# Editing a minibinder against a Winogradskyella glycosyltransferase 2-like protein

The target was a glycosyltransferase 2-like domain-containing protein from Winogradskyella, possibly one domain of a longer chain.

Target sequence: MKLGIIIIFRNNADKIDIEAISKSLKSVSDLVLCVVDNQSKDDTLEKLKEVRENSSNVEVVEIKKHSTLEAAKKAGARFMFNTYNLKHLGFIDVNAIEKNTLDVNNVIELVCQSQGSIIDFDKELKRETQVRQTFFKSIFSVLDFLKQNHLNNSSDTTFLSTT

Starting minibinder, 65 residues: NSSADYSIQIQFFSKNSDGEYVLVIEVRDIETDTKVGSVPVKSKDFDDLVDLVDDEFEKLSKLLQ

Backbone model:
Amino acid sequence: MKLGIIIIFRNNADKIDIEAISKSLKSVSDLVLCVVDNQSKDDTLEKLKEVRENSSNVEVVEIKKHSTLEAAKKAGARFMFNTYNLKHLGFIDVNAIEKNTLDVNNVIELVCQSQGSIIDFDKELKRETQVRQTFFKSIFSVLDFLKQNHLNNSSDTTFLSTT
Amino acid sequence: NSSADYSIQIQFFSKNSDGEYVLVIEVRDIETDTKVGSVPVKSKDFDDLVDLVDDEFEKLSKLLQ
Repeated sequence: MKLGIIIIFRNNADKIDIEAISKSLKSVSDLVLCVVDNQSKDDTLEKLKEVRENSSNVEVVEIKKHSTLEAAKKAGARFMFNTYNLKHLGFIDVNAIEKNTLDVNNVIELVCQSQGSIIDFDKELKRETQVRQTFFKSIFSVLDFLKQNHLNNSSDTTFLSTT
Repeated sequence: NSSADYSIQIQFFSKNSDGEYVLVIEVRDIETDTKVGSVPVKSKDFDDLVDLVDDEFEKLSKLLQ
């Protein structure tokens, strides 16, 4: 069973901790990240290429013309479905993560540690979402996973460190 | 239990030897966990595949209410 996550970046160089991301990816073998650079004007793409150099399970997609979030997600999906046999594909919009006061490095670490729970979320979402289904709606939001688990586990916000 | 008790999901995605994108849309009865039907979708063009999948989801959604 293989999980893919599309991560969409635009001008996030100051938020990328190459060493933290590479460390998180060291312990996983059934996860592939597709990091999409949506025509960043800072060092984002250069940092993403360094992450790829450190990790065999990272793919880089470069969009040379600024595109909408949906077009960037589509570019990542096209690459991932062309390259892998995927059963589960999710996405992260880094700028949405930042608007929700979350750190993309910690979100990636959580994804690496919680693959089973994320896969279960996707399975349950597909079981419950039968109206307005589209190809791209079958690509789940990791942010939605985080919000649902935070709300359902309303006691402590340290769920990232709990098993 | 008269609500929509079916799931509509992509079962797998692959490419065939002719370079076509191939996937199967599966309809399952949620209560019995049994396959009710499956619909293969294929195209050499990814954008066309997405449109075909969306059309098929729409047709299946109407059939299942």

The target site comprised a helix and loop from K74 to K87, the strand residues H88 and L89, and a second stretch from K123 to S138. All structures and binding outcomes here were predicted from modeled complexes, and none was measured. The starting design could not be placed on the target with confidence. Each round edited the best design so far.

## Round 1: F to R at position 46, F to N at position 57

Given F to R at position 46 and F to N at position 57, the binder was predicted to bind worse. Both edits replaced aromatic rings on its helix with polar groups. Neither design had a reliable placement, so contacts could not explain the decline, and the starting design stayed.

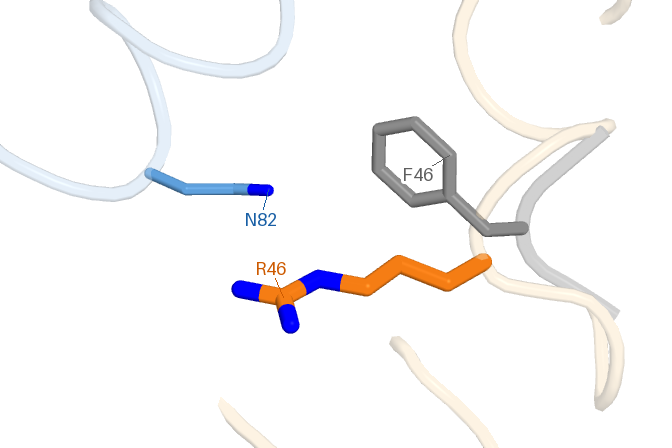
F to R at position 46 near target N82, with the old binder laid onto the new pose, the old side chain gray, the new one orange and the target blue. Dashes in these pictures mark polar contacts in a single prediction; a bond that most other predictions lack is treated as absent in the text.

## Round 2: Y to F at position 6, S to V at position 61

For the variant with Y to F at position 6 and S to V at position 61, predicted affinity stayed about level. The binder's first strand and its helix each lost a hydroxyl, but its placement remained uncertain. Neither edit was kept.

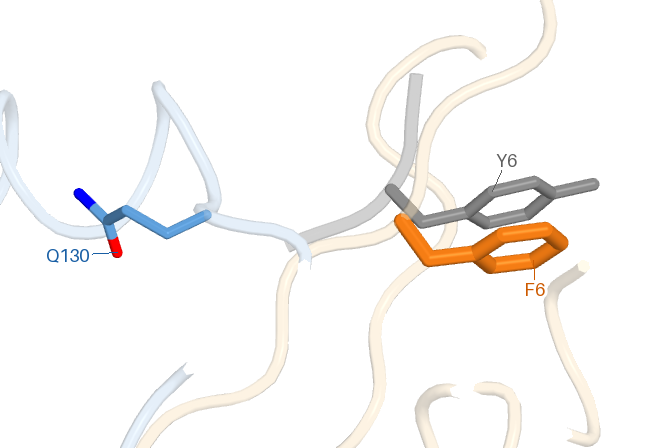
Y to F at position 6, beside target Q130.

## Round 3: S to F at position 7

Following S to F at position 7, the modeled complex was far more stable. The binder now took a definite position, with the new ring on its first strand lying against target K126, R127 and Q130. These polar side chains have long carbon stems, which probably gave the broad aromatic face a surface to rest on. The edit was carried forward.

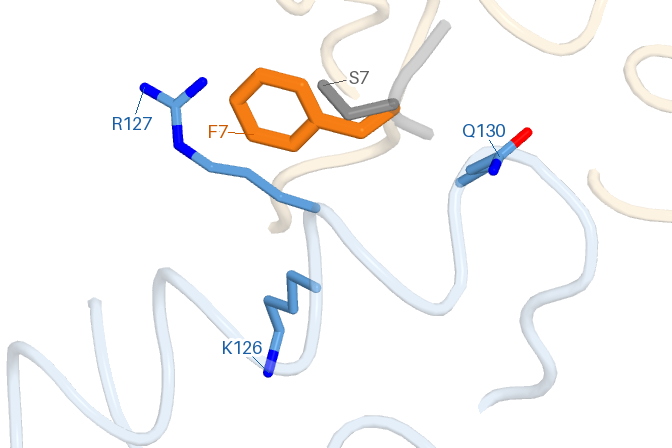
S to F at position 7, with target K126, R127 and Q130.

## Round 4: F to H at position 13, F to E at position 46

With F to H at position 13 and F to E at position 46 installed, the binder was predicted to be far inferior. On its helix, F46 had nestled among target A77, R78, F81 and F135, while strand residue F13 had only grazed target F81, Y84 and N85. The variant had no dependable placement and was dropped. Burying a carboxylate beside two rings would probably be costly, although the edits were not tested separately.

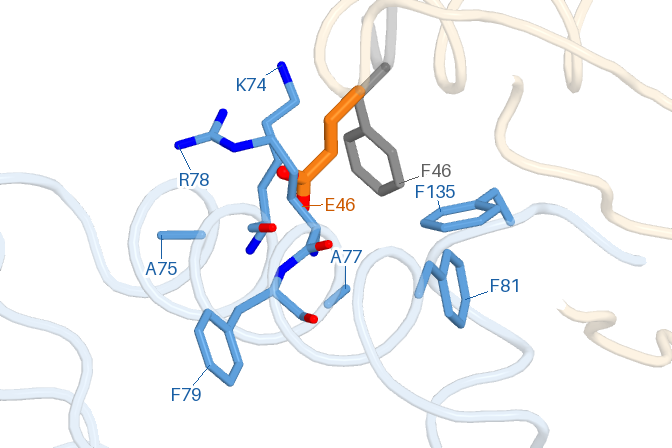
F to E at position 46, laid onto the earlier design's pose near target A77, R78, F81 and F135.

## Round 5: F to V at position 7

With F to V at position 7, the predicted grip loosened greatly. The ring's contacts with target K126, R127 and Q130 gave way to an uncertain placement. Hydrophobicity alone was apparently insufficient here, perhaps because small, branched valine had little means of engaging this basic patch. Binder F7 stayed.

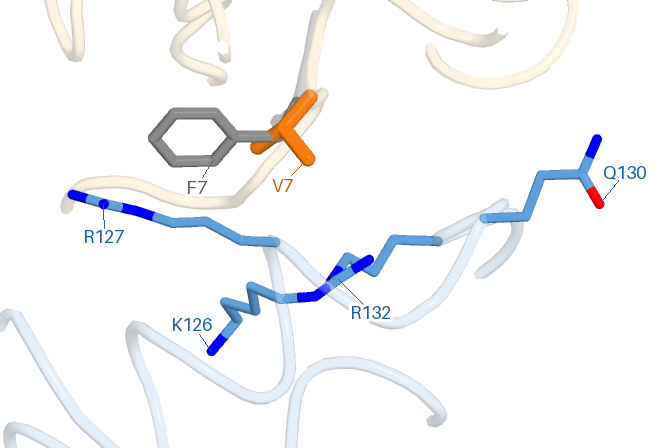
F to V at position 7, with target K126, R127, Q130 and R132.

## Round 6: Y to F at position 6, Q to E at position 11

Y to F at position 6 and Q to E at position 11 made the binder tighter in the prediction. Either ring at position 6 only brushed target Q130 and V131. Further along the strand, binder E11 lay against target K87 as Q11 had, but lost the hydrogen bond to the backbone of target L86. A salt bridge from binder D33 to target R127 also disappeared.

These contacts did not explain the gain. A negative charge near the target lysine may have helped, though no salt bridge appeared there. Both edits were carried forward.

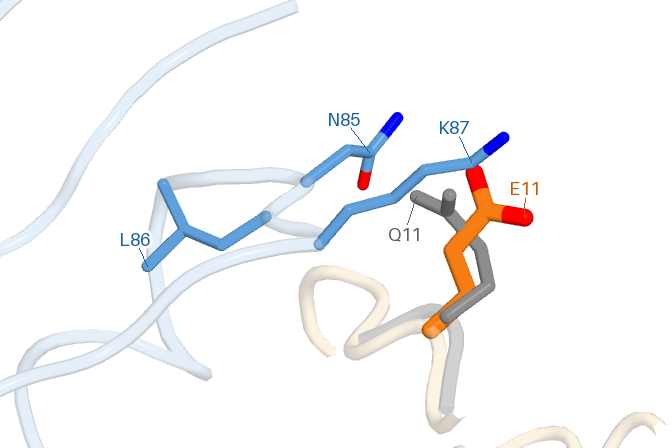
Q to E at position 11, with target N85, L86 and K87.

## Round 7: I to N at position 30, L to I at position 64

Given I to N at position 30 and L to I at position 64, the binder was expected to bind worse. Its loop residue 30 kept a backbone hydrogen bond to target R127 and added a side-chain one, but left target Q130. Its helix residue 64 lost touch with target V131.

Elsewhere, binder F13 gained contacts with target M80, F81 and L86, while binder I8 lost its backbone pairing with target Q130 and its contacts with V131 and Q133. The changes were too widespread to identify a cause, and both edits were dropped.

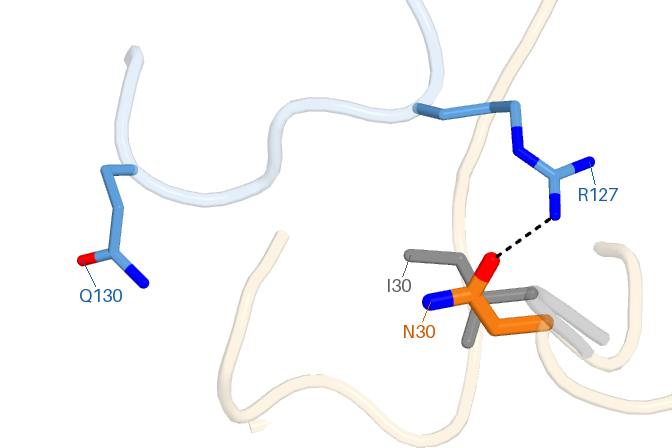
I to N at position 30, with target R127 and Q130.

## Round 8: F to L at position 12, F to K at position 13

For the variant with F to L at position 12 and F to K at position 13, computed affinity fell steeply. Binder F12 had rested on target F81 and L86 and paired backbones with L86, while binder F13 made only glancing contact. Without these rings, no clear binding arrangement emerged. This part of the strand may have needed aromatic bulk, though either edit could have been responsible. Neither was kept.

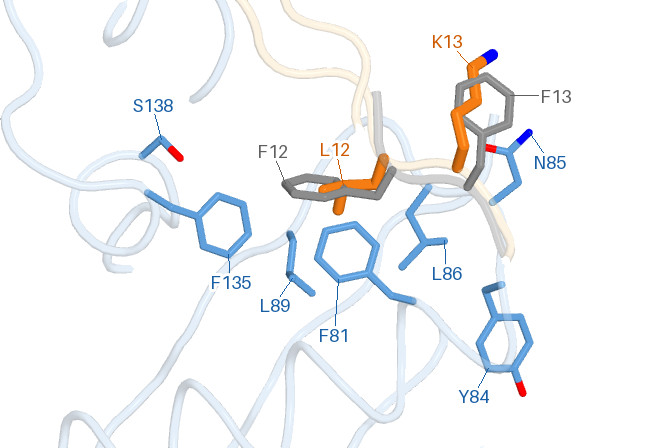
F to L at position 12 and F to K at position 13, near target F81, Y84, N85 and L86.

## Round 9: D to E at position 47, F to W at position 57

Following D to E at position 47 and F to W at position 57, the complex was predicted to be much less stable. On the binder's helix, D47 had formed a salt bridge with target K74, and F57 had leaned on target Q133 and T134. The variant could not be placed reliably and was discarded. Both edits enlarged a side chain while keeping its character, suggesting that at least one position was sensitive to size.

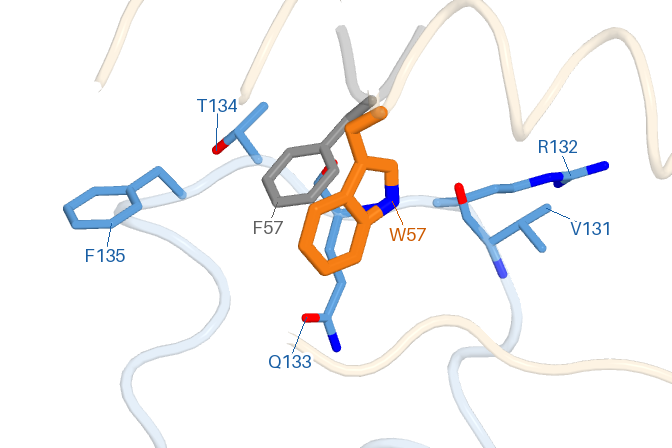
F to W at position 57, with target V131 through F135.

## Round 10: A to V at position 4, I to S at position 30

With A to V at position 4 and I to S at position 30, the binder was modeled as far inferior. Both positions lay in loops. Residue 4 still touched target Q130, but residue 30 lost both its contact with Q130 and its backbone hydrogen bond to target R127.

Binder I8 again lost its contacts, while binder L23 and L49 reached target F81 and binder D33 regained its salt bridge. Losing isoleucine's bulk plausibly hurt, as it may have in round 7, but neither round isolated it. The edits were dropped.

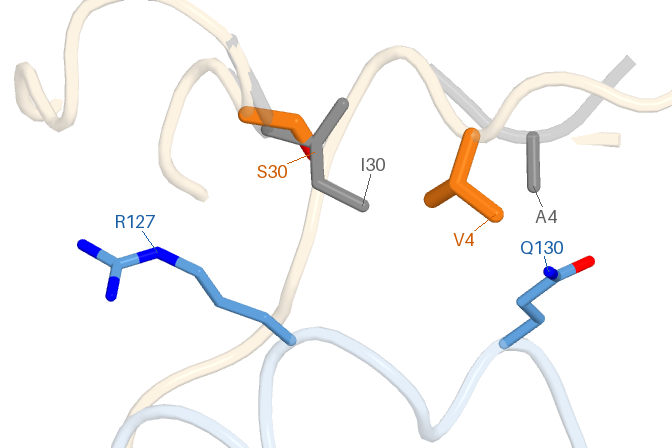
I to S at position 30 and A to V at position 4, with target R127 and Q130.

## Round 11: N to S at position 1

With N to S at position 1, the predicted grip neither tightened nor loosened. Neither residue made lasting target contact from the binder's terminal loop, which probably explained the indifference. The best design so far was unchanged.

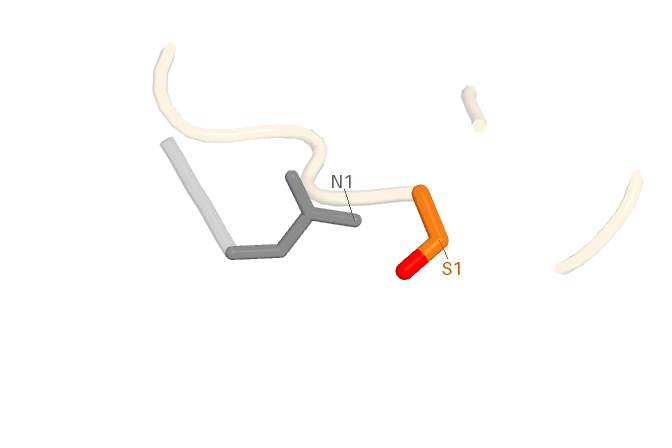
N to S at position 1, with the old binder laid onto the new pose and no target residue close enough to draw.

## Round 12: F to S at position 7

F to S at position 7 made the binder much looser in the prediction. Serine still touched target R127 but no longer reached K126 or Q130. Binder I8 lost its contacts too, while binder L23 and L49 met target F81. This reversal of round 3 suggested that a small, neutral side chain held the patch poorly, and binder F7 was retained.

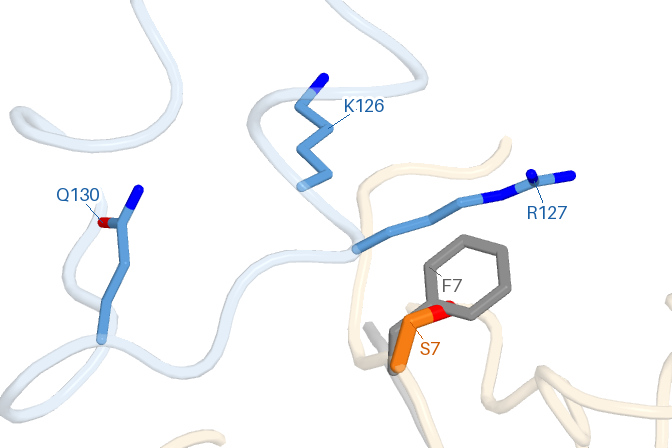
F to S at position 7, with target K126, R127 and Q130.

## Round 13: F to P at position 12

Given F to P at position 12, the binder was predicted to bind far worse. It no longer had a well-defined position on the target. Proline lacks the ring that had met target F81 and L86. It also lacks a backbone amide hydrogen and fits strands poorly, so it may have disrupted the pairing with L86. The edit was rejected.

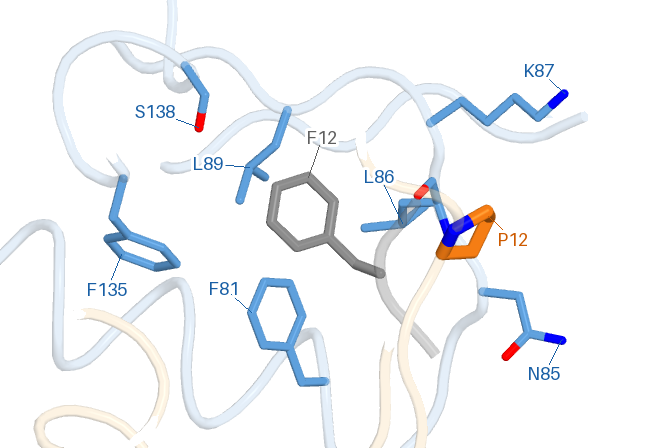
F to P at position 12, laid onto the earlier design's pose near target F81, N85, L86 and L89.

## Round 14: F to S at position 7, E to Q at position 11

For the variant with F to S at position 7 and E to Q at position 11, predicted affinity fell sharply. Binder F7 had covered the patch around target R127, and binder E11 had touched target K87, but now the placement became uncertain. Serine alone had caused a large loss in round 12, so glutamine's share was unclear. Both reversions were dropped.

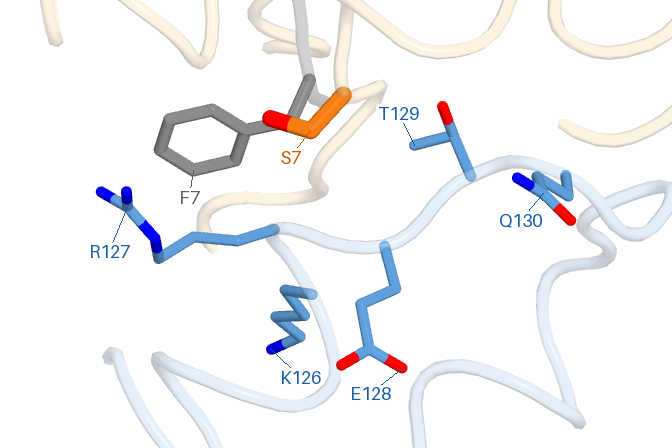
F to S at position 7, with target K126 through Q130.

## Round 15: I to F at position 8, D to L at position 54

Following I to F at position 8 and D to L at position 54, the computed complex was far less stable. The binder's strand residue I8 had paired backbones with target Q130 and touched V131 and Q133. Its helix residue D54 had hydrogen-bonded to the backbone of target F135, which leucine's side chain cannot do. That loss, or crowding by the new ring, might explain why no convincing placement remained. Neither edit was kept.

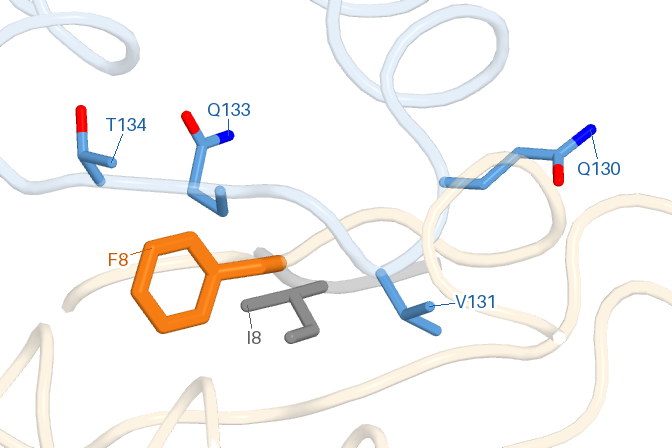
I to F at position 8, laid onto the earlier design's pose with target Q130, V131, Q133 and T134.

## Round 16: V to I at position 50, S to R at position 61

With V to I at position 50 and S to R at position 61 installed, the binder was predicted to be superior. On its helix, V50 had touched only target F135, whereas I50 also reached K74 and F136. Binder R61, like the serine before it, only skimmed target V131 and R132, and binder F12 gained contact with target L89. Isoleucine's extra carbon may have filled space beside the target's rings, although its effect was not isolated. Both edits were carried forward.

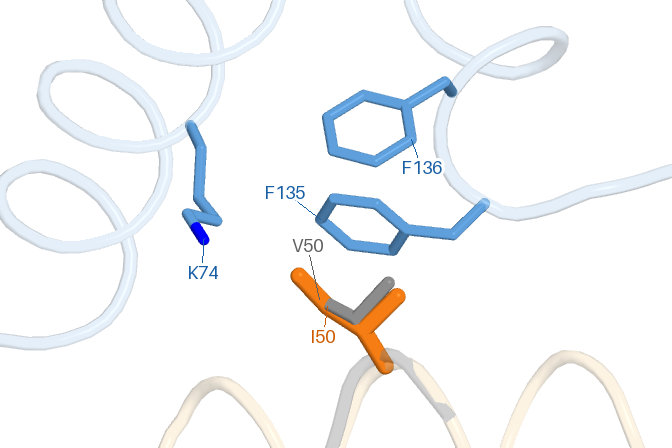
V to I at position 50, with target K74, F135 and F136.

## Round 17: A to I at position 4, F to D at position 7

With A to I at position 4 and F to D at position 7, the predicted grip tightened. Binder residue 4 lost its faint contact with target Q130. Binder D7 gave up the ring's contacts with target K126 and Q130, but stayed against R127 and formed a salt bridge with it.

Along the strand, binder Q9 gained a hydrogen bond to the backbone of target K123 and contact with K126, and the backbone of binder I10 bonded to target K87. Binder I8 lost its contacts, so these were apparently dispensable. Charge pairing may have given aspartate a hold that serine and valine lacked, though position 4 could also have contributed. Both edits were kept.

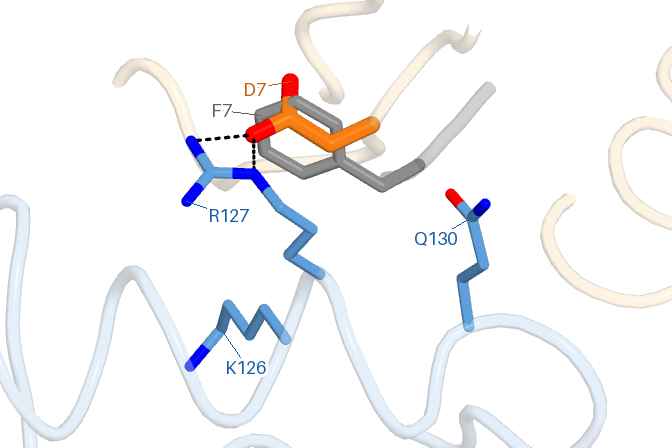
F to D at position 7, with target K126, R127 and Q130.

## The final design

Round 17 produced the best design overall: NSSIDFDIQIEFFSKNSDGEYVLVIEVRDIETDTKVGSVPVKSKDFDDLIDLVDDEFEKLRKLLQ

It differed from the start by I4, F6, D7, E11, I50 and R61, and was predicted to bind far better, with a confidently modeled interface. In this complex, binder F13 made the backbone pairing with target L86 that F12 had made earlier, while F12 lay against target N85.

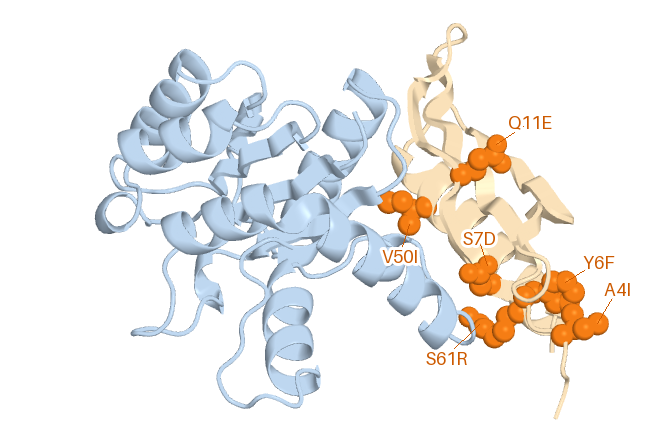
The whole final complex, with the target pale blue, the binder pale orange and side chains that differ from the start as orange spheres.

## What the predictions favored

Along the binder's first strand, the predictions favored a residue at position 7 that could engage target R127, either an aromatic ring or, alongside I4, an aspartate. They also favored keeping phenylalanines at 12 and 13, with F13 finally meeting target M80, F81, L86 and L89. The backbones of binder F6, I10, F13 and K15 hydrogen-bonded to target Q130, K87, L86 and F81, respectively. In the loop near target R127, designs retaining binder I30 fared better than those with polar replacements.

Around target F81 and F135, the favored surface was hydrophobic, formed by binder Y21 and L23 on the second strand and F46, L49, I50 and V53 on the helix. Binder F57 extended it to target Q133 and T134. Polar contacts bordered it, joining binder D47 to target K74, and binder D54 and R61 to the backbones of target F135 and V131.

The clearest things to avoid were serine or valine at position 7 and proline at 12, each tested alone. Paired edits gave less certain warnings against polar residues at 13 and 30, charge at 46, larger side chains at 8, 47 and 57, and loss of the carboxylate at 54.